# Designing a minibinder against a Rhizobacter spore coat protein U domain

A phenylalanine on one of the target's strands is the landmark of this site, with a histidine nearby and alanine-rich loops alongside. The target is the spore coat protein U domain-containing protein from Rhizobacter sp. Root1221, and the binder is a 78-residue, three-helix miniprotein. Every structure and binding call here is computed, and none is measured.

Target sequence: MTTTQRAVSTALALGALLGVQGSACAASTTVHASICVAEDIIPATDLARGIDGLTNKSSETAYIACPIVRSKDPSAAGMHAFVSGFVPNGTLWCTLWSAKKSGGAIGQAFNFTGPGTFQLGNFLSQAEMPWQSVQSVECSLPPNAQLFNITVIL

Starting binder: SLQELAPTVAELAKNAIGGVSKKDYQRAKEAVKQLTDIYTKIMDDPEFEEEIELAEKLLIAAGALINAYEKQEAEANN

Structure prediction before any mutation:
Amino acid sequence: MTTTQRAVSTALALGALLGVQGSACAASTTVHASICVAEDIIPATDLARGIDGLTNKSSETAYIACPIVRSKDPSAAGMHAFVSGFVPNGTLWCTLWSAKKSGGAIGQAFNFTGPGTFQLGNFLSQAEMPWQSVQSVECSLPPNAQLFNITVIL
Amino acid sequence: SLQELAPTVAELAKNAIGGVSKKDYQRAKEAVKQLTDIYTKIMDDPEFEEEIELAEKLLIAAGALINAYEKQEAEANN
Repeated sequence: MTTTQRAVSTALALGALLGVQGSACAASTTVHASICVAEDIIPATDLARGIDGLTNKSSETAYIACPIVRSKDPSAAGMHAFVSGFVPNGTLWCTLWSAKKSGGAIGQAFNFTGPGTFQLGNFLSQAEMPWQSVQSVECSLPPNAQLFNITVIL
Repeated sequence: SLQELAPTVAELAKNAIGGVSKKDYQRAKEAVKQLTDIYTKIMDDPEFEEEIELAEKLLIAAGALINAYEKQEAEANN
């Protein structure tokens, strides 16, 4: 690590802790889960998009991918991503992915077993988000489970 | 608890001025796990607005420490 890179990373950590890094910055951005798309073959009518999010209406597990839309370049702090929703029965599995522009991906998995509402999160370091990489959350939705939104802290 | 994690992350940030040790890297990773657990419990409740803001700042700070260490290791391998 060069002296400049180390100094910038350390200053960012101290600035964030001391509250100096930006007087008008919103730390988080929340996006509606209707942005998510089905990965595999499911009937289009089995994935309902409503005002409050996305629902798996089928009797089978649905696999979806939710692109993360970034409002800023990745900071020296990396990225924290959170998913909220509801699972009436069974286990929801999600992976926070970072995919290189040239192919290949790194994932950080997390899960929730219902019944109930949930908030789940994971972290990708800046090293896991190389230049021009893209991030997403992939989830397996058990029947009648819902995703409401994705929240990102950069 | 957030009251315990705030001074812990502050200590880690102070220790990191000259670089992040492997021990403090692991402590930062653990702090991210604990902060994530706390944040997910409060992030939708406006009663906890101040705690939400603090948790977000602590998550950013702990993430920056993780990033600093990983960049140190990447440069050492070049």

That phenylalanine is the target's F82, initially covered by the binder's T36, Y39, T40 and M43. The binder's third helix reaches the target's H80, I153 and the loop around A76, while its first helix meets the target's N-terminal region. Each variant is built on the baseline, meaning the best design so far. All mutations are in the binder.

## The third helix and the preceding loop

Variant I60E is predicted to lower affinity. In the third helix, I60 rests against the target's A16, A77 and I153, and with glutamate there the model cannot place the binder reliably. A carboxylate probably pays to shed its water among these nonpolar groups and gains little in return.

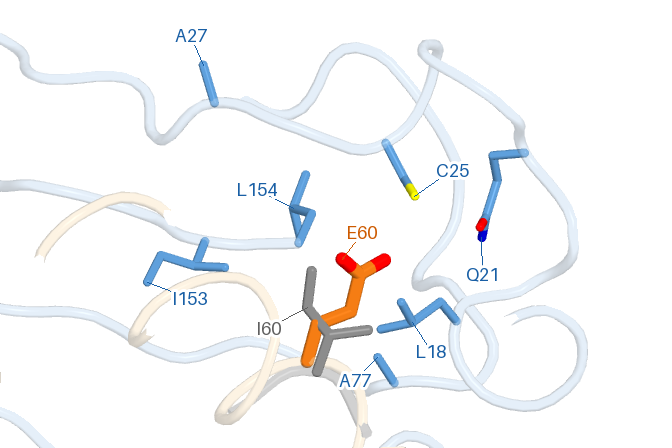
I60E near the target's A27, A77, I153 and L154, with the old side chain gray, the new one orange and target residues blue. In every panel, a dashed line is a polar contact in that particular model; a bond that most other predictions lack is treated as absent in the text.

The predicted effect of N67R on target engagement is a large reduction. The binder's N67 nestles against the target's A76, A77, S125 and Q126 and hydrogen-bonds to the backbone of A76 and Q126. Arginine yields no trustworthy complex, perhaps because it is too long for such a close approach.

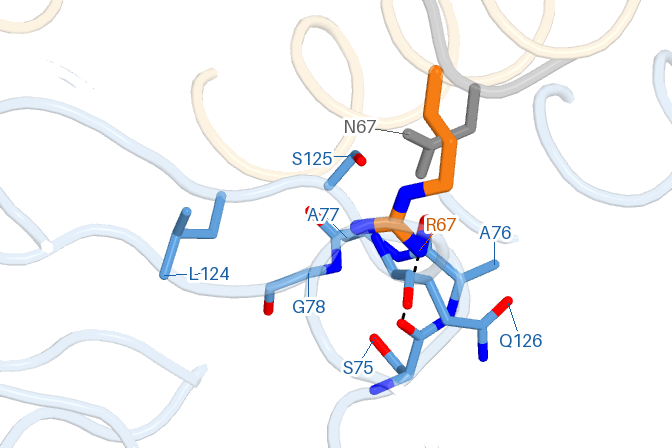
N67R beside the target's A76, A77, S125 and Q126.

Relative to the baseline, M43E with K57E and E75Q seems to disfavor complex formation in the model. The binder's loop residue M43 lies over the target's F82, Q119 and T151, while K57 touches target A16 and E75 touches target M1. The variant's placement is uncertain. Charge beside the aromatic ring is a plausible problem, but the three mutations cannot be separated.

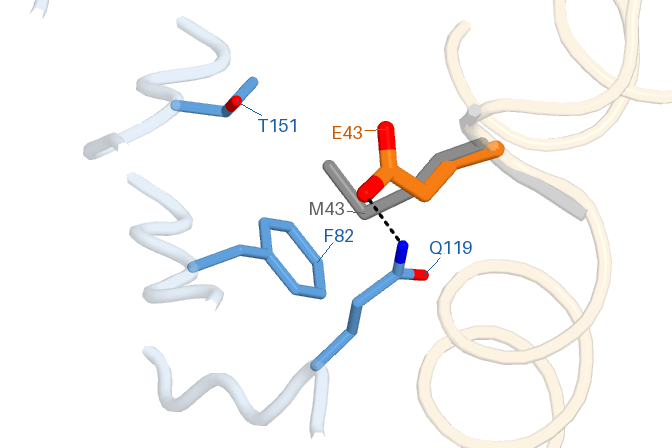
M43E with the target's F82, Q119 and T151.

Swapping in L59Q and A64W is expected to make a much weaker binder, and no dependable pose emerges. The binder's L59 meets the target's H80 through both packing and a backbone hydrogen bond, and A64 fits against target A13 and A77. Glutamine makes the first spot more polar and tryptophan may overfill the second, so either could be responsible.

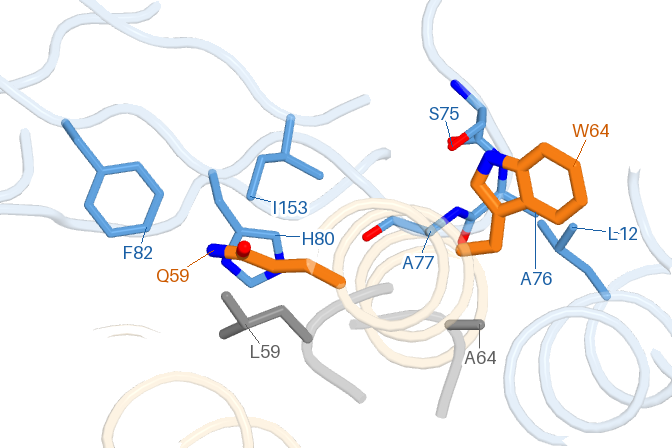
A64W and L59Q, overlaid on the earlier design's pose, near the target's A76, A77 and H80.

## Along the target's strands and their rim

Variant E56D is predicted to lower affinity sharply. The binder's E56 lies along the target's A27 and I153 and hydrogen-bonds to S28, whereas the aspartate version has no well-defined docking. The charge is the same and only one methylene is gone, which suggests that reach matters here.

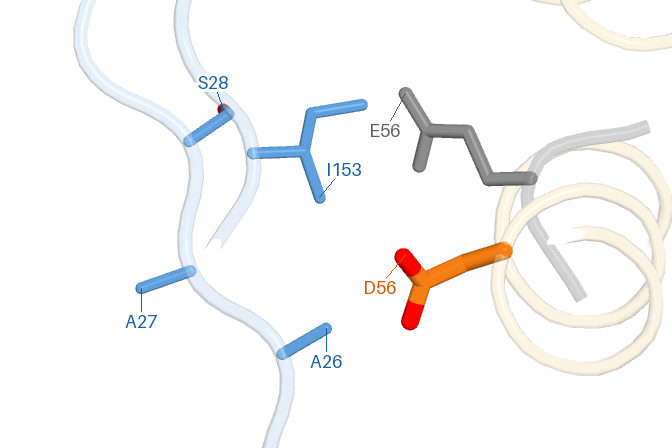
E56D beside the target's A27, S28 and I153.

For E56R with L59E, computed target engagement falls far below the baseline. Arginine replaces the hydrogen-bond acceptor facing the target's S28, and glutamate puts a charge where leucine covered target H80. Both changes look chemically unfavorable, but without a credible complex their shares are unknown.

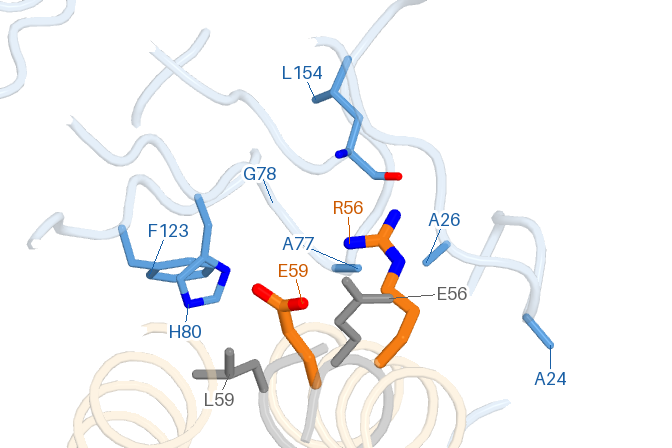
E56R and L59E near the target's A26, A77, H80 and L154.

Relative to the baseline, A10V with T40K appears to strongly disfavor the modelled complex, leaving its geometry unresolved. The binder's A10 only grazes the target's L17, while T40, in the second helix, sits against target F82, Q119 and L120. A long, charged lysine in that snug spot is the likelier culprit, though it is not tested alone.

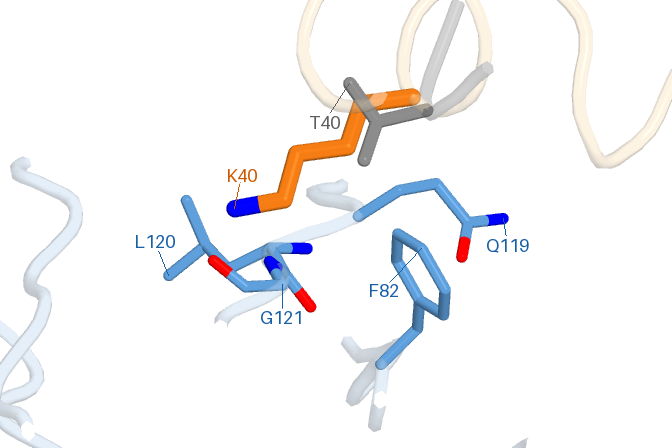
T40K, overlaid on the earlier design's pose, with the target's F82, Q119 and L120.

Swapping in A68L and E70W gives a weaker predicted binder with no reliable placement. The binder's A68 just brushes the target's M1 and S9, and E70 hydrogen-bonds to target S125. Tryptophan removes that carboxylate and both mutations add hydrophobic bulk, which may suit this polar rim poorly.

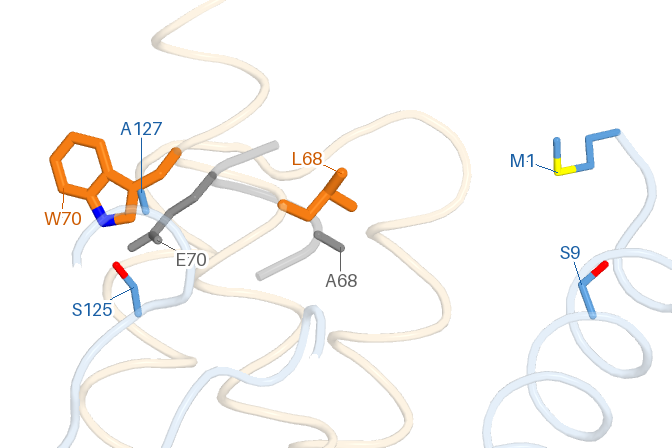
A68L and E70W near the target's M1, S9, S125 and A127.

## The middle of the interface

Variant V32L/E51D/I60R is predicted to enhance affinity, and it becomes the baseline. In the second helix, L32 keeps valine's contact with the target's H80 and also reaches F123. R60 retains target A77 and I153, gives up A16, and both touches L154 and hydrogen-bonds to its backbone. Position 51 makes no lasting contact either way.

The binder also shifts: its N67 gains a hydrogen bond to target Q126, its A16 loses the bond to target T10, and its A61 and A64 leave target A13. Arginine plausibly fits where glutamate did not because it combines a long aliphatic stem with a hydrogen-bond donor, but the credit belongs to the set.

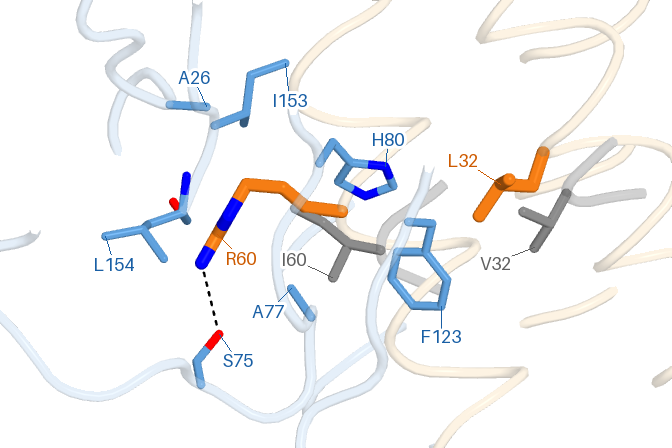
I60R and V32L with the target's A77, H80, F123, I153 and L154.

With A10L, G18S and A68I together, predicted target engagement is greatly reduced and the docking becomes uncertain. None of these binder positions holds a steady contact in the baseline, so the contacts offer no explanation. Added bulk or loss of the loop glycine might disturb the binder's own shape.

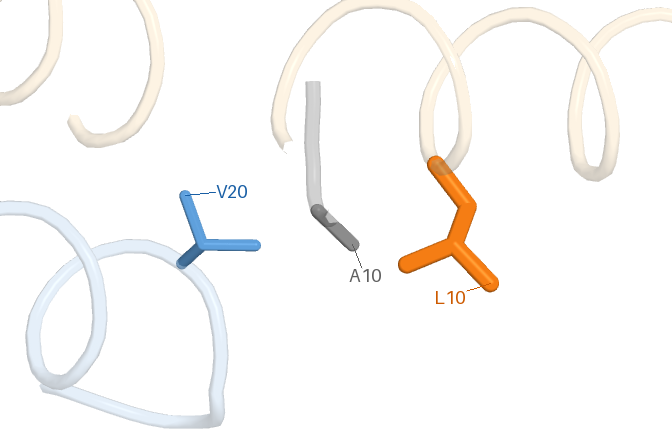
A10L, overlaid on the earlier design's pose, near the target's V20.

Relative to the baseline, K57E alone seems to favor the computed complex, so it is carried forward. Lysine only skims the target's A24, C25 and A26, glutamate has no steady partner, and the binder shifts again. No new contact explains the gain, though the altered charge might contribute. This mutation also appeared in an earlier, poorer combination, so a bundled result does not settle each member's value.

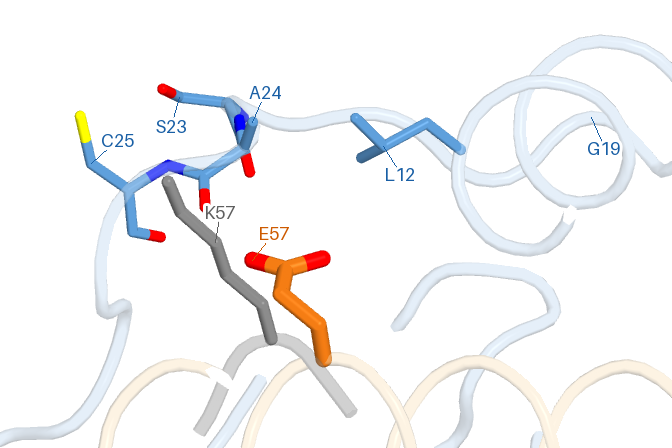
K57E near the target's S23, A24 and C25.

Swapping in L59M and R60E is expected to leave a far weaker binder, with no convincing pose. The binder's R60 is near the target's like-charged K72, so reversing its charge might look attractive. However, glutamate cannot donate a hydrogen bond to the backbone of target L154. This echoes I60E, although methionine facing target H80 may also contribute.

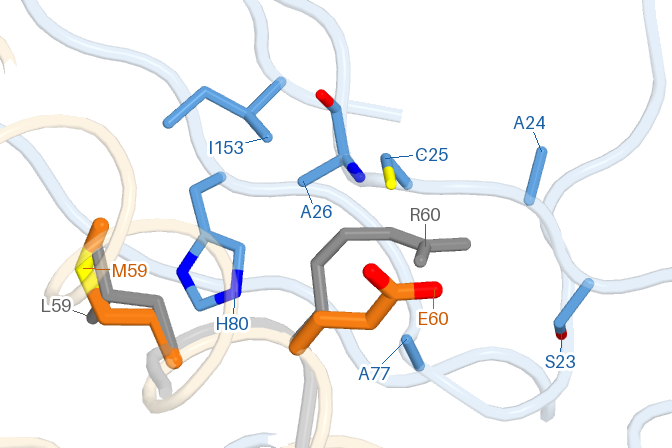
R60E and L59M near the target's A77, H80 and I153.

## The target's A76 and Q126

Variant T36S/N67S is predicted to enhance affinity and is adopted as the baseline. The binder's S36 touches the target's F82, as threonine did. After the earlier shifts, N67 touches target A76 and hydrogen-bonds to Q126, whereas S67 keeps the A76 contact and bonds to the backbone of both. The pose adjusts, with binder T40 leaving target L120 and binder M43 leaving F82.

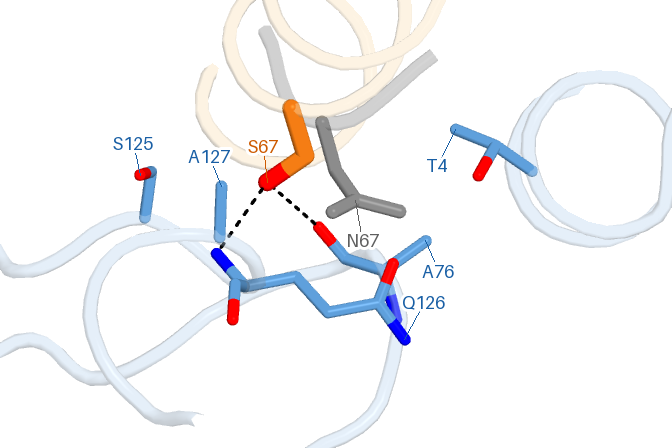
N67S beside the target's A76, S125 and Q126.

The predicted effect of the reversion S67N is reduced target engagement. Asparagine still touches the target's A76 and bonds to Q126, but serine's pair of backbone bonds is lost. Since S36 stays, this isolates a benefit of serine at 67. Together with N67R, it suggests that a small polar side chain best suits this tight spot.

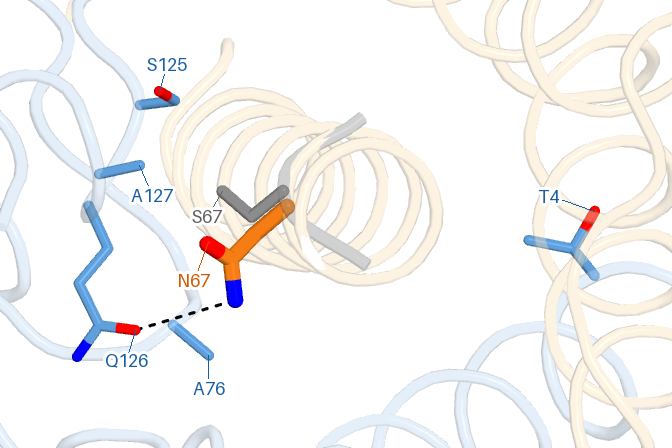
S67N with the target's A76, S125 and Q126.

## The outskirts of the interface

Relative to the baseline, A16S with E53D and A61V seems to leave predicted complex formation about the same, and the baseline stands. All three positions start without steady contacts. Now S16 grazes the target's L18, V61 meets target A11, and D53 stays free. The binder's P7 also picks up target A7, and its K14 and I17 reach target L14, while its E56 loses target A27. Extra contact with the N-terminal region brings no clear net gain.

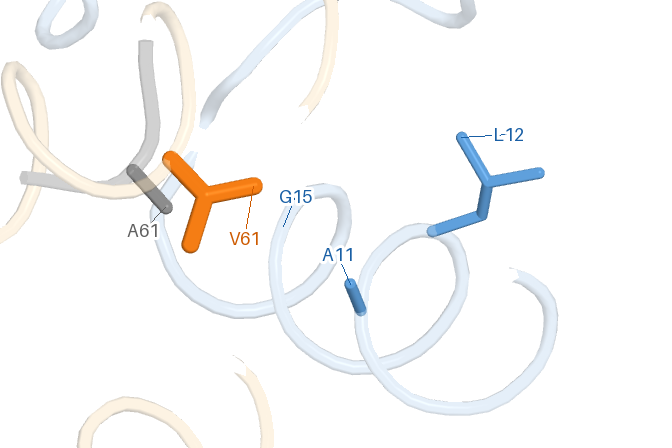
A61V near the target's A11, L12 and G15.

Swapping in E47K is expected to give a roughly equal binder, so it is not kept. Neither side chain at this loop position engages the target, which probably explains why charge reversal is tolerated. The binder's E56 again loses target A27, with little apparent consequence.

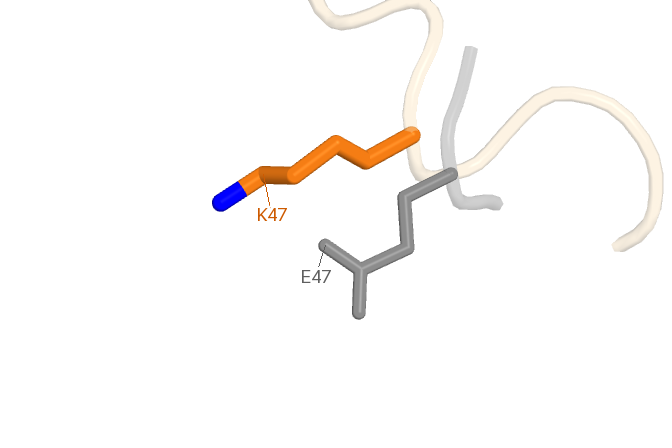
E47K, with no target residue close enough to be drawn.

Variant Q3E/G18D is predicted to lower affinity substantially. Neither original residue has a steady contact. Afterward, E3 faintly touches the target's T4, D18 touches nothing consistently, and the pose moves, so direct contacts do not account for the drop. Both variants that replace the binder's G18 fare badly, hinting that its loop needs glycine's flexibility, but neither isolates it.

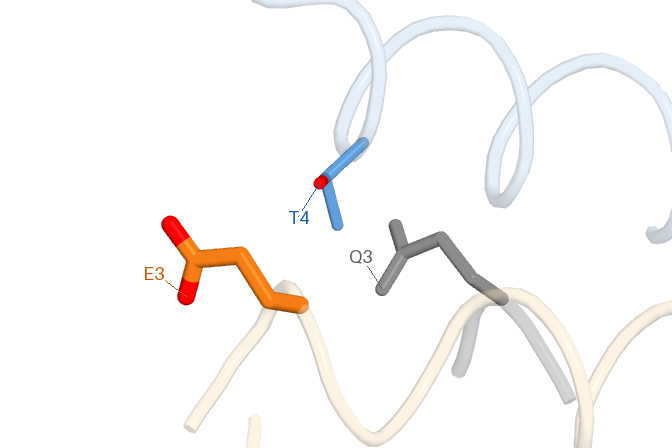
Q3E near the target's T4, with the old binder overlaid on the new pose.

For A68K, computed target engagement is comparable to the baseline, which is retained. Like alanine, lysine has no steady target partner here and presumably remains in solvent. The binder's R60 gains a hydrogen bond to the backbone of target Q21, without an evident overall benefit.

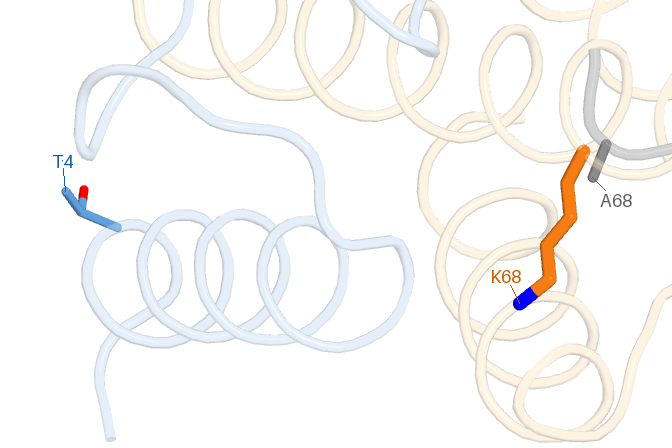
A68K near the target's T4.

## The interface as a whole

The best design carries V32L, T36S, E51D, K57E, I60R and N67S. It is predicted to bind far better than the start, and its interface is modelled with confidence.

Final binder: SLQELAPTVAELAKNAIGGVSKKDYQRAKEALKQLSDIYTKIMDDPEFEEDIELAEELLRAAGALISAYEKQEAEANN

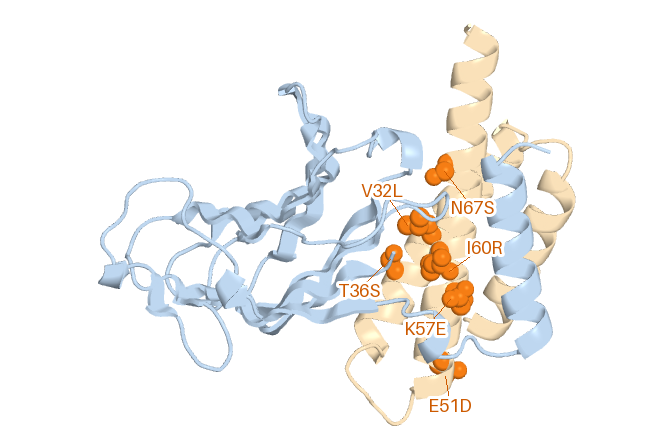
The final complex, with the target pale blue, the binder pale orange and side chains that differ from the start as orange spheres.

The predictions favor a mostly uncharged face over the target's strands. The binder's S36, Y39 and T40 cover F82, with Y39 also reaching I153. Its L32, L59 and I66 supply aliphatic contact to H80 and F123, and its M43 lies against Q119 and T151.

Around that face, they favor polar groups of the right length. That means glutamate at binder position 56 to reach target S28, arginine at 60 to span A77 and I153 and bond to the L154 backbone, and serine at 67 for the backbone of A76 and Q126. The binder's D44 and E70 add hydrogen bonds to target Q119 and S125. A small residue at 64 sits against target A76, and glutamate is preferred to lysine at 57 despite lacking a steady contact.

The clearest changes to avoid are aspartate at 56, glutamate at 60 and a long side chain at 67. Combined mutations give weaker warnings against charge at 40, 43 or 59, tryptophan at 64 or 70, and replacing G18. Lysine is tolerated at 47 and 68, and added contact with the target's N-terminal region shows no clear predicted reward.